The target is a glutaredoxin domain-containing protein from Dictyostelia.

Target sequence: MNRYLFKVGTQTTSFLLRSNNQVFRSFSTEKKSILETIDQQVKGNPLVLYMKGTPSAPQCGFSNTVVRILEAEGVGKYESHNVLENDELRDGIKKYGEWPTIPQVYIKGELVGGADIMLNLYKSGELSKMLQDAGIIKN

Starting nanobody, numbered sequentially rather than by an antibody scheme: QVQLVESGGGLVQPRGSLRLSCAASGFTFSRYDMSWYRQAPGKEREMVSTISPSGGITNYSDSVKGRFTISRDNAKNTVYLHMNSLKPEDTAVYYCNADDDDDGPWGQGTQVTVSS

The two are predicted to dock like this:
């Protein structure tokens, strides 16, 4: 049992719980795992970047490289997550992507890669086509 | 168990050169960024250089750019720092580290002393 204790209900579905009082301590909430959270982020957005820092203030050279590549490709606003603010996210994205480093770029729910892969795709022109096919940039 | 063993430090005159090595074990080296840090007496540890898993992307602090070169040999699980044009302000203990683990573990480091 995960934790906690008490409350709310909220009115309605806890039919048997109302046997003694209204002050409820527990709300029964289902805790989403970090992996479920990441899965929802990458599947809910066409481009997601997990990085150190933010696109306006990258905090490592590899994250900066990816931000600059996306800028050069003409990508507008995109979903980004700063792993330095959340250790659970930092560890979780490495498990989710099965890749040990930051940054990680997801397009249409699939890991494309980190800075090395993004740079190679950029230099070959394949990144432009991938972004166009995903509808992230114009043809 | 992750182990990082730095070597190659020593006493060198200004404008001299040194090559540092870091032997790594206990993890899949070829999948990790590697970094060099240094800590001078009385100062906080600072990043010096980083290198991507393939070796294709390198970064340097402004204070060492143009003088230091990071490289790696994934077959030997080793990262290197070639230091040229050394200055007294480069005097420090130098440490390597794998990606994301700013908090350690840290090895004992290797002392570089530039004097004259």
């Amino acid at each position: 049992m995960n934790r906690y204790l008490f409350k709310v209900g909220t009115q309605t579905t806890s039919f048997l719980l109302r046997s003694n009082n209204q002050v409820f301590r527990s709300f029964s909430t289902e805790k989403k795992s970090i992996l479920e959270t990441i899965d929802q982020q990458v599947k809910g957005n066409p481009l997601v970047l997990y990085m150190k820092g933010t696109p306006s203030a990258p905090q490592c050279g590899f994250s900066n490289t990816v931000v600059r590549i996306l800028e050069a490709e003409g990508v507008g606003k995109y979903e980004s997550h700063n792993v330095l603010e959340n250790d659970e996210l930092r560890d979780g994205i490495k498990k989710y992507g099965e890749w040990p480093t930051i940054p990680q770029v997801y397009i249409k729910g699939e890991l494309v890669g980190g800075a090395d892969i993004m740079l190679n795709l950029y230099k070959s022109g394949e990144l432009s086509k991938m972004l166009q096919d995903a509808g992230i940039i114009k043809n | 168990q992750v182990q990082l063993v730095e070597s190659g430090g020593g006493l060198v005159q200004p404008r001299g050169s040194l090559r540092l090595s870091c032997a790594a074990s206990g993890f899949t080296f070829s999948r990790y960024d590697m970094s060099w840090y240094r800590q001078a007496p009385g100062k906080e540890r600072e990043m010096v250089s980083t290198i991507s898993p393939s070796g294709g992307i390198t970064n340097y602090s402004d204070s060492v750019k143009g003088r230091f070169t990071i490289s790696r040999d994934n077959a030997k699980n080793t990262v290197y720092l070639h230091m040229n044009s050394l200055k007294p302000e480069d005097t420090a203990v130098y440490y390597c580290n794998a990606d994301d683990d700013d908090d350690g573990p840290w090895g004992q480091g290797t002392q570089v002393t530039v004097s004259s």

All structures here are modelled, and all effects on binding are predicted from them rather than measured.

## Candidate 1

What does R31→I do in the binder's CDR1? Predicted affinity is lower. R31 hydrogen-bonds to the backbone of target E98 and lies against target W99 and P100, whereas the isoleucine variant cannot be placed reliably. A short hydrocarbon side chain lacks arginine's reach and polar tip, which may explain the loss. The starting design remains the template, the best design so far.

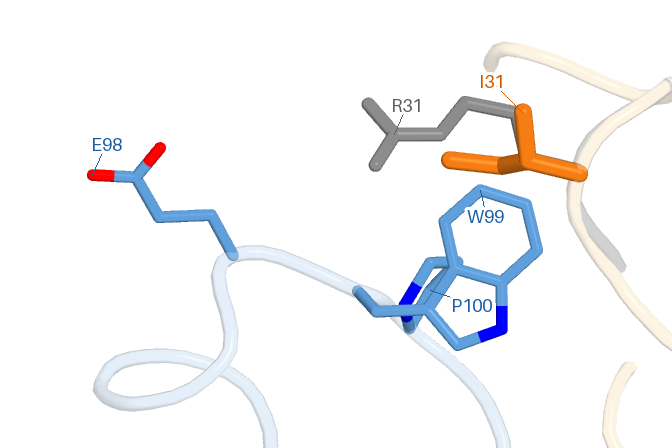
R31→I laid onto the earlier pose near target E98, W99 and P100, with the old side chain gray, the new one orange and target residues blue. Dashes in these pictures mark polar contacts in a single prediction; the text goes by what most predictions agree on, which may be fewer bonds.

## Candidate 2

How does G56→I in CDR2 compare? It is computed to be favorable and enters the template. Glycine only grazes target D116, while isoleucine rests against it. The added side chain probably fills space that glycine leaves empty.

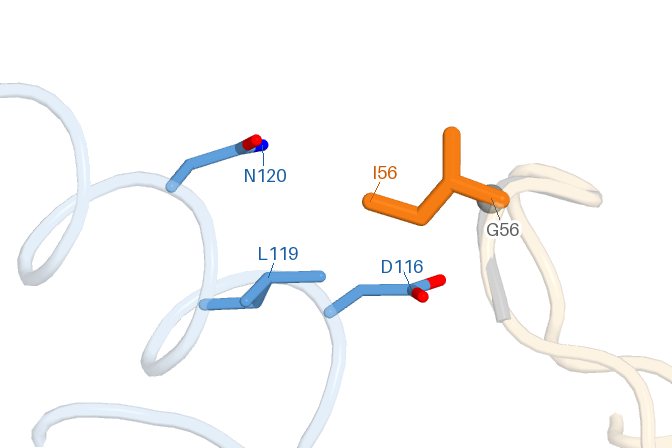
G56→I with target D116, L119 and N120.

## Candidate 3

What follows from D99→E in the binder's CDR3? Predicted affinity is essentially unchanged. Both acids form a salt bridge with target K94, whose flexible side chain can presumably meet either length. The template keeps D99.

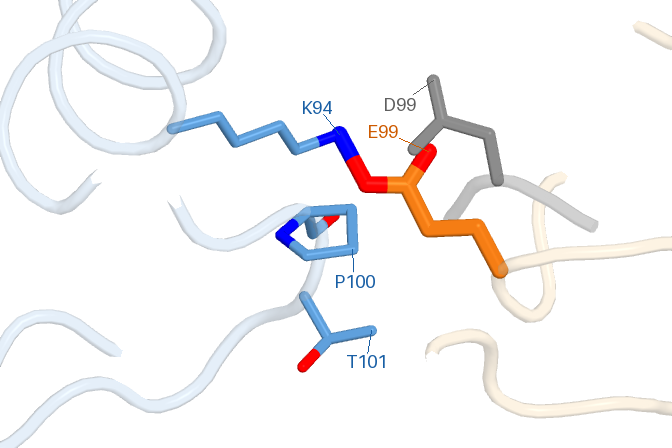
D99→E with target K94, P100 and T101.

## Candidate 4

How does the binder fare with R31→Y? This candidate scores below the template, so R31 stays. No dependable binding arrangement emerges to compare with arginine's contacts at target E98, W99 and P100. Tyrosine can donate a hydrogen bond, but its rigid, uncharged ring may be a poor substitute for a flexible, positive side chain.

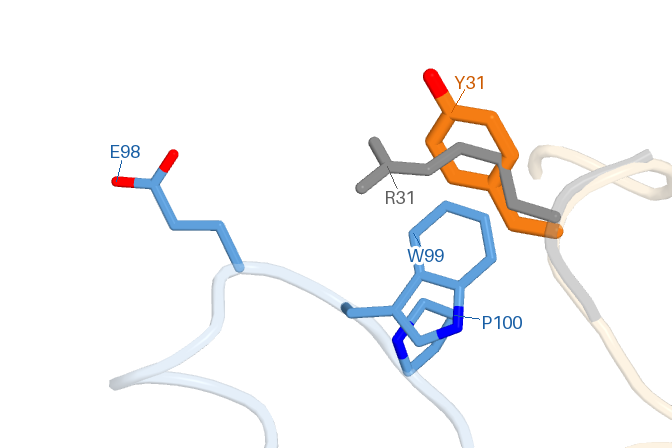
R31→Y with target E98, W99 and P100.

## Candidate 5

What is the effect of S52→I in CDR2? It brings a large predicted loss and is dropped. Binder S52 touches target F62 and hydrogen-bonds to target D116. The variant's position is uncertain, but isoleucine has no hydroxyl to offer the aspartate, and its bulk could crowd the ring.

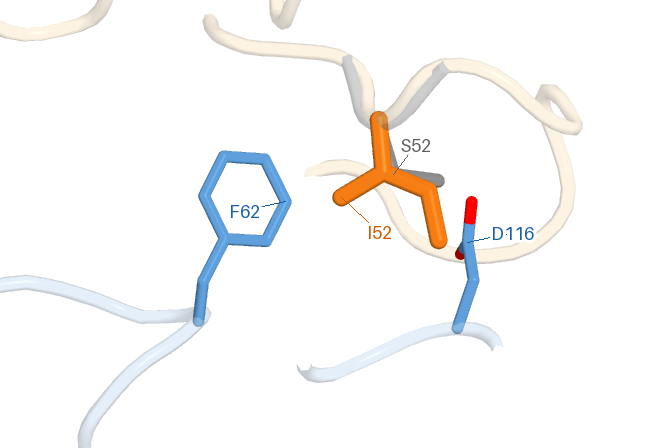
S52→I laid onto the earlier pose near target F62 and D116.

## Candidate 6

What happens with D100→E in CDR3? Predicted affinity is much higher, and this candidate becomes the template. Binder D100 forms salt bridges with target K52 and K94 and a backbone hydrogen bond to target R90. Glutamate makes only light contact with target K52, C60, F62 and R90.

Its neighbor, binder D99, gains salt bridges to K52 and R90 and a backbone hydrogen bond to R90. Elsewhere, binder R31 loses its hydrogen bond to target E98, and binder D33 loses contact with target T101. The benefit may come from the loop settling so that D99 better engages this basic patch.

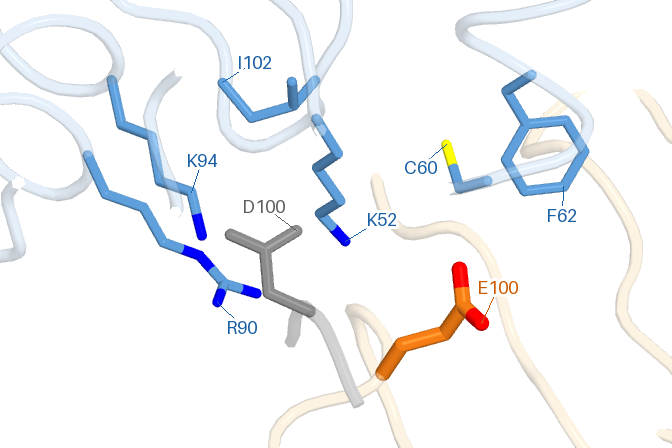
D100→E with target K52, C60, F62, R90, K94 and I102.

## Candidate 7

Where does Y32→I in CDR1 leave the design? The replacement is expected to help and is carried forward. Both side chains lie against target P100, and binder R31 loses its contact with target W99. A compact aliphatic group may fit the nonpolar proline ring better, though the contacts alone do not explain the gain.

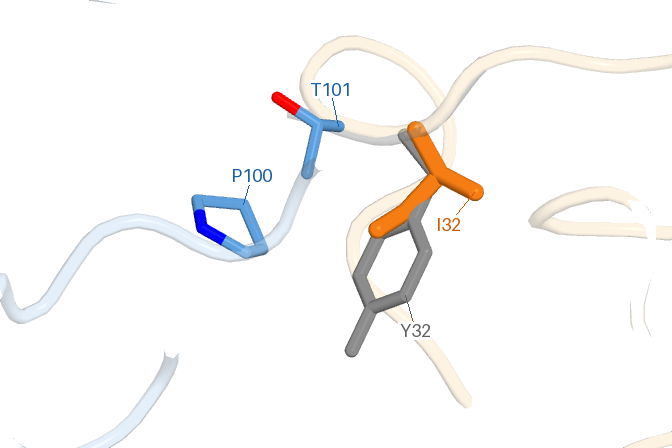
Y32→I with target P100 and T101.

## Candidate 8

What does N59→F do in the binder's CDR2? It is computed to be strongly unfavorable, and N59 is retained. Asparagine touches target G61. Phenylalanine touches both G61 and target F62, and binder E100 gains a salt bridge to target K52. These additions do not account for the result, a reminder that more contact need not mean a better fit.

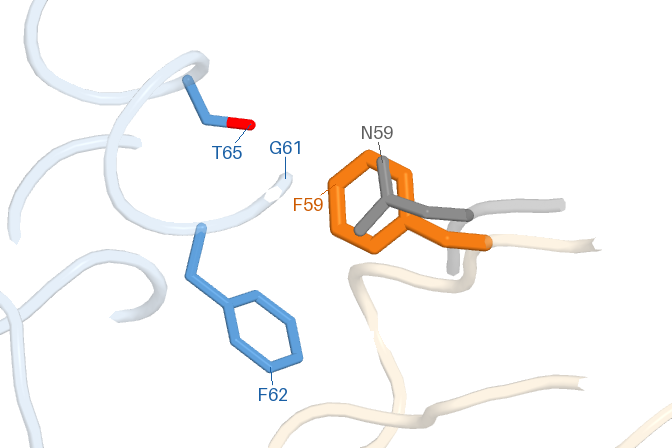
N59→F with target G61, F62 and T65.

## Candidate 9

How does the charge reversal E100→R compare? It scores far below the template and is discarded. Binder E100 sits lightly against target K52, C60, F62 and R90, while the arginine variant has no trustworthy placement. A positive charge beside the target's lysine and arginine would likely be repelled.

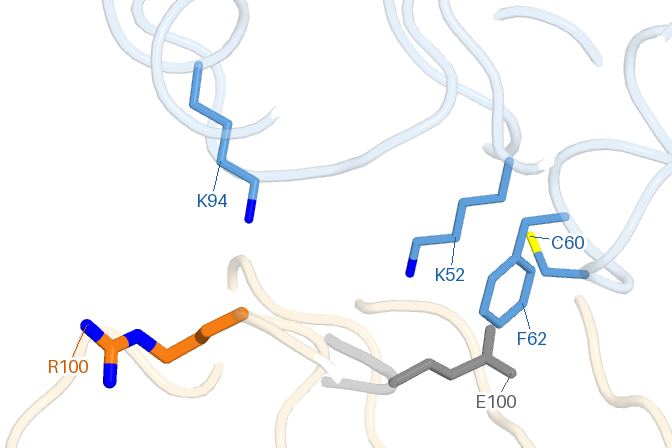
E100→R laid onto the earlier pose near target K52, C60, F62 and K94.

## Candidate 10

What comes of R31→M in the binder? Predicted affinity is much lower, so the template is unchanged. Arginine and methionine both contact target P100, leaving no visible explanation. Since isoleucine and tyrosine also remove the positive charge, one possibility is a lost longer-range attraction to target E98.

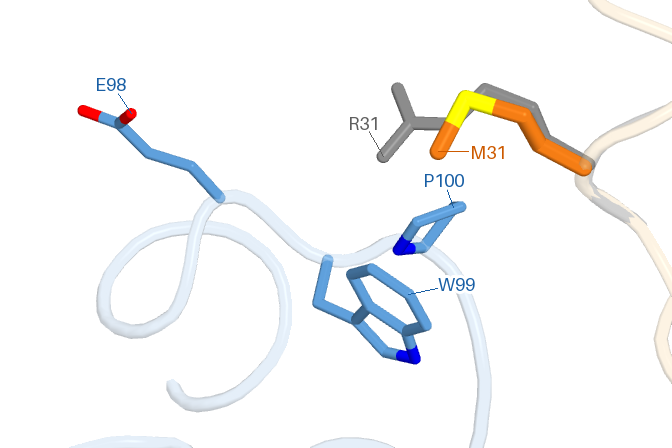
R31→M with target E98, W99 and P100.

## Candidate 11

What is the result of I57→W in CDR2? It is expected to hurt considerably and is not kept. Binder I57 nestles against target F62, A115 and L119, a nonpolar patch well suited to it. With tryptophan, the model finds no convincing arrangement, perhaps because the broad ring does not match the patch's shape.

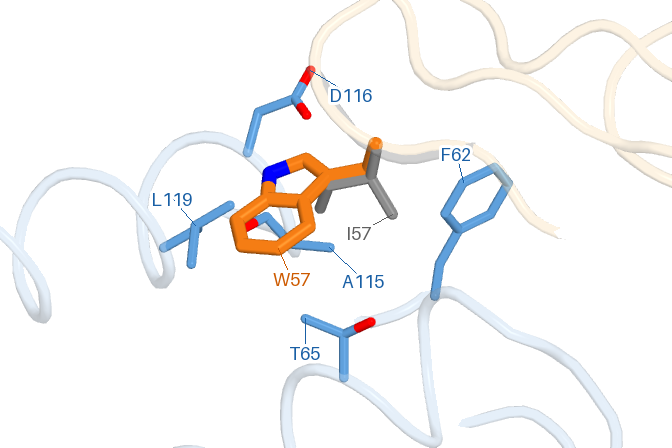
I57→W laid onto the earlier pose near target F62, T65, A115, D116 and L119.

## Candidate 12

And I57→L, at the same binder position? The predicted loss is again large, and I57 stays. The leucine variant cannot be positioned with confidence, so it is unclear whether any of isoleucine's contacts with target F62, A115 and L119 survive. The two residues are alike in size and hydrophobicity but branch at different carbons, suggesting that exact shape matters here.

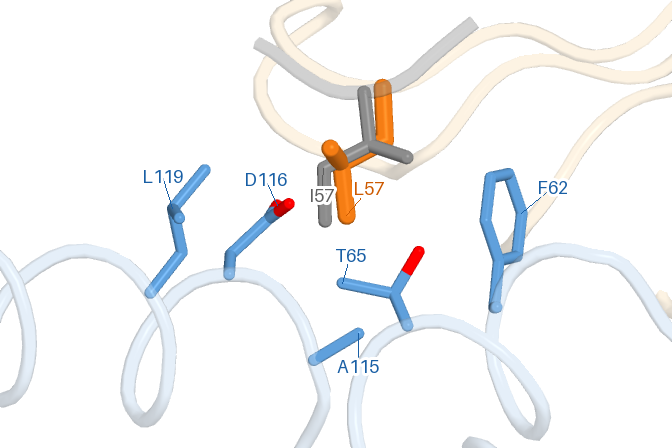
I57→L with target F62, T65, A115, D116 and L119.

## Candidate 13

What does the reversion I56→G do now? It scores far below the template, which keeps isoleucine. Binder I56 by now rests against both target D116 and L119. Glycine only brushes them, and the binder shifts on the target. Together with candidate 2, this suggests that the side chain helps seat CDR2.

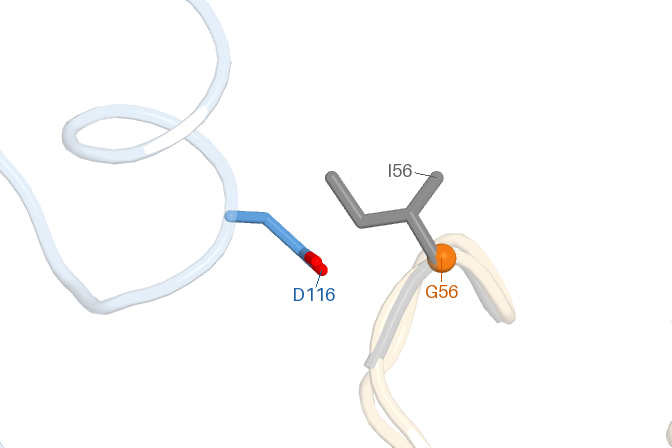
I56→G near target D116, with the old binder laid onto the new pose.

## Candidate 14

How does T50→S in CDR2 fare? It gives a predicted gain and joins the template. Both residues contact target F62, so the contacts do not distinguish them. Serine keeps the hydroxyl but lacks threonine's methyl group, which may ease crowding beside the ring.

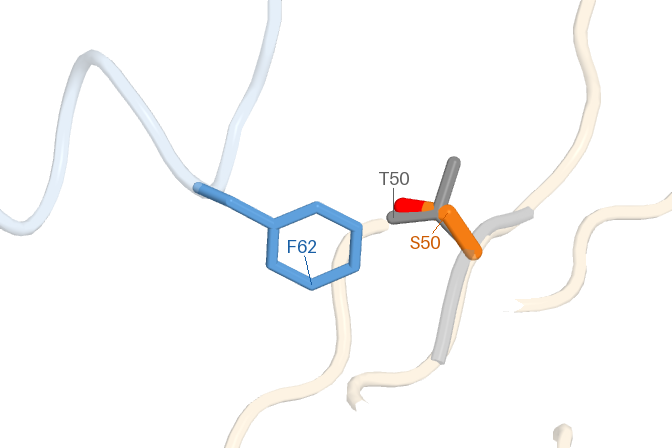
T50→S with target F62.

## Candidate 15

What does R31→M do with S50 in place? It is computed to be unfavorable, though less severely than before, and R31 remains. Arginine touches target P100, while methionine touches target W99 as well. That added contact does not explain the loss, but the result again fits a preference for positive charge.

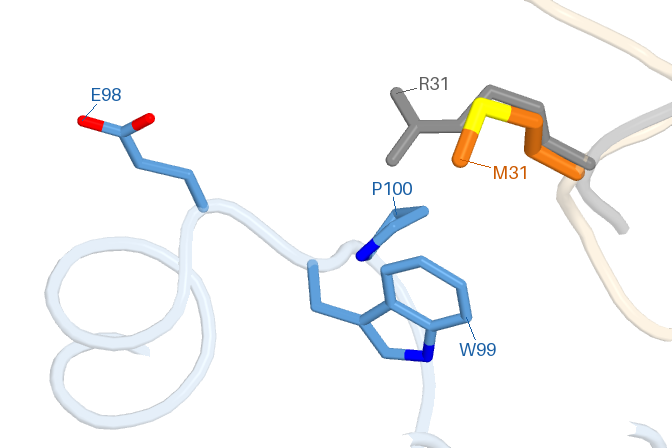
R31→M with target E98, W99 and P100.

## Candidate 16

What follows from S50→R in the binder? Predicted affinity is far lower, and the template keeps S50. Serine lies against target F62, whereas the arginine variant yields no reliable complex. With serine also scoring above threonine, the likely reason is too little room for a long, charged side chain.

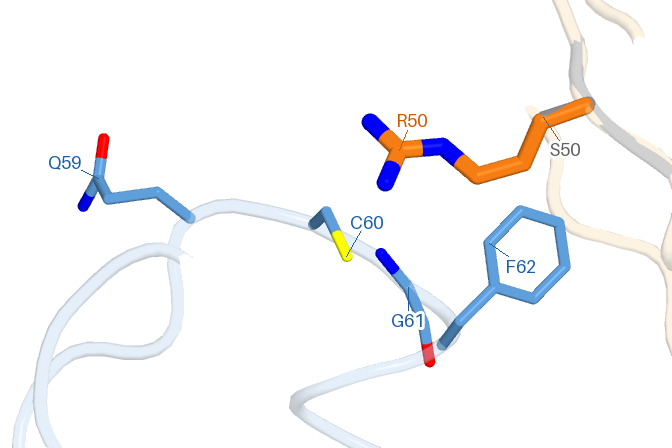
S50→R laid onto the earlier pose near target Q59, C60, G61 and F62.

## The resulting design

The best design is candidate 14, carrying Y32→I + T50→S + G56→I + D100→E. Its predicted affinity is far higher than the starting design's, and its interface is modelled with confidence.

Final sequence: QVQLVESGGGLVQPRGSLRLSCAASGFTFSRIDMSWYRQAPGKEREMVSSISPSGIITNYSDSVKGRFTISRDNAKNTVYLHMNSLKPEDTAVYYCNADEDDDGPWGQGTQVTVSS

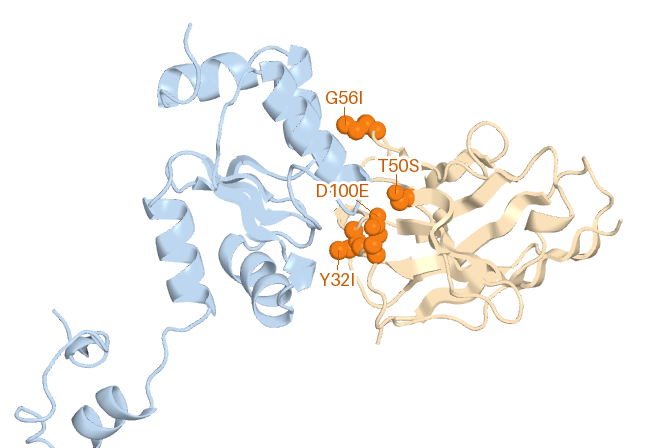
The final complex, with the target pale blue, the binder pale orange and side chains that differ from the start as orange spheres.

## What the predictions favor

Around target F62, the predictions favor small side chains at binder positions 50 and 52, with serine at both. Binder S52 and S54 hydrogen-bond to target D116, although S54 was never varied. Isoleucine is preferred at binder 56, against target D116 and L119, and at 57, against target F62, A115 and L119.

The target's basic patch of K52, R90 and K94 calls for an acidic CDR3. Binder D99 forms the salt bridges, while glutamate is favored at 100, whose backbone hydrogen-bonds to R90. Binder D103 lies near the like-charged target D87, a possible liability that remains untested. Beside target P100, the predictions favor arginine at binder 31 and isoleucine at 32.

They argue against uncharged replacements at binder 31, bulk at 50 and 52, glycine at 56, leucine or tryptophan at 57, phenylalanine at 59 and positive charge at 100.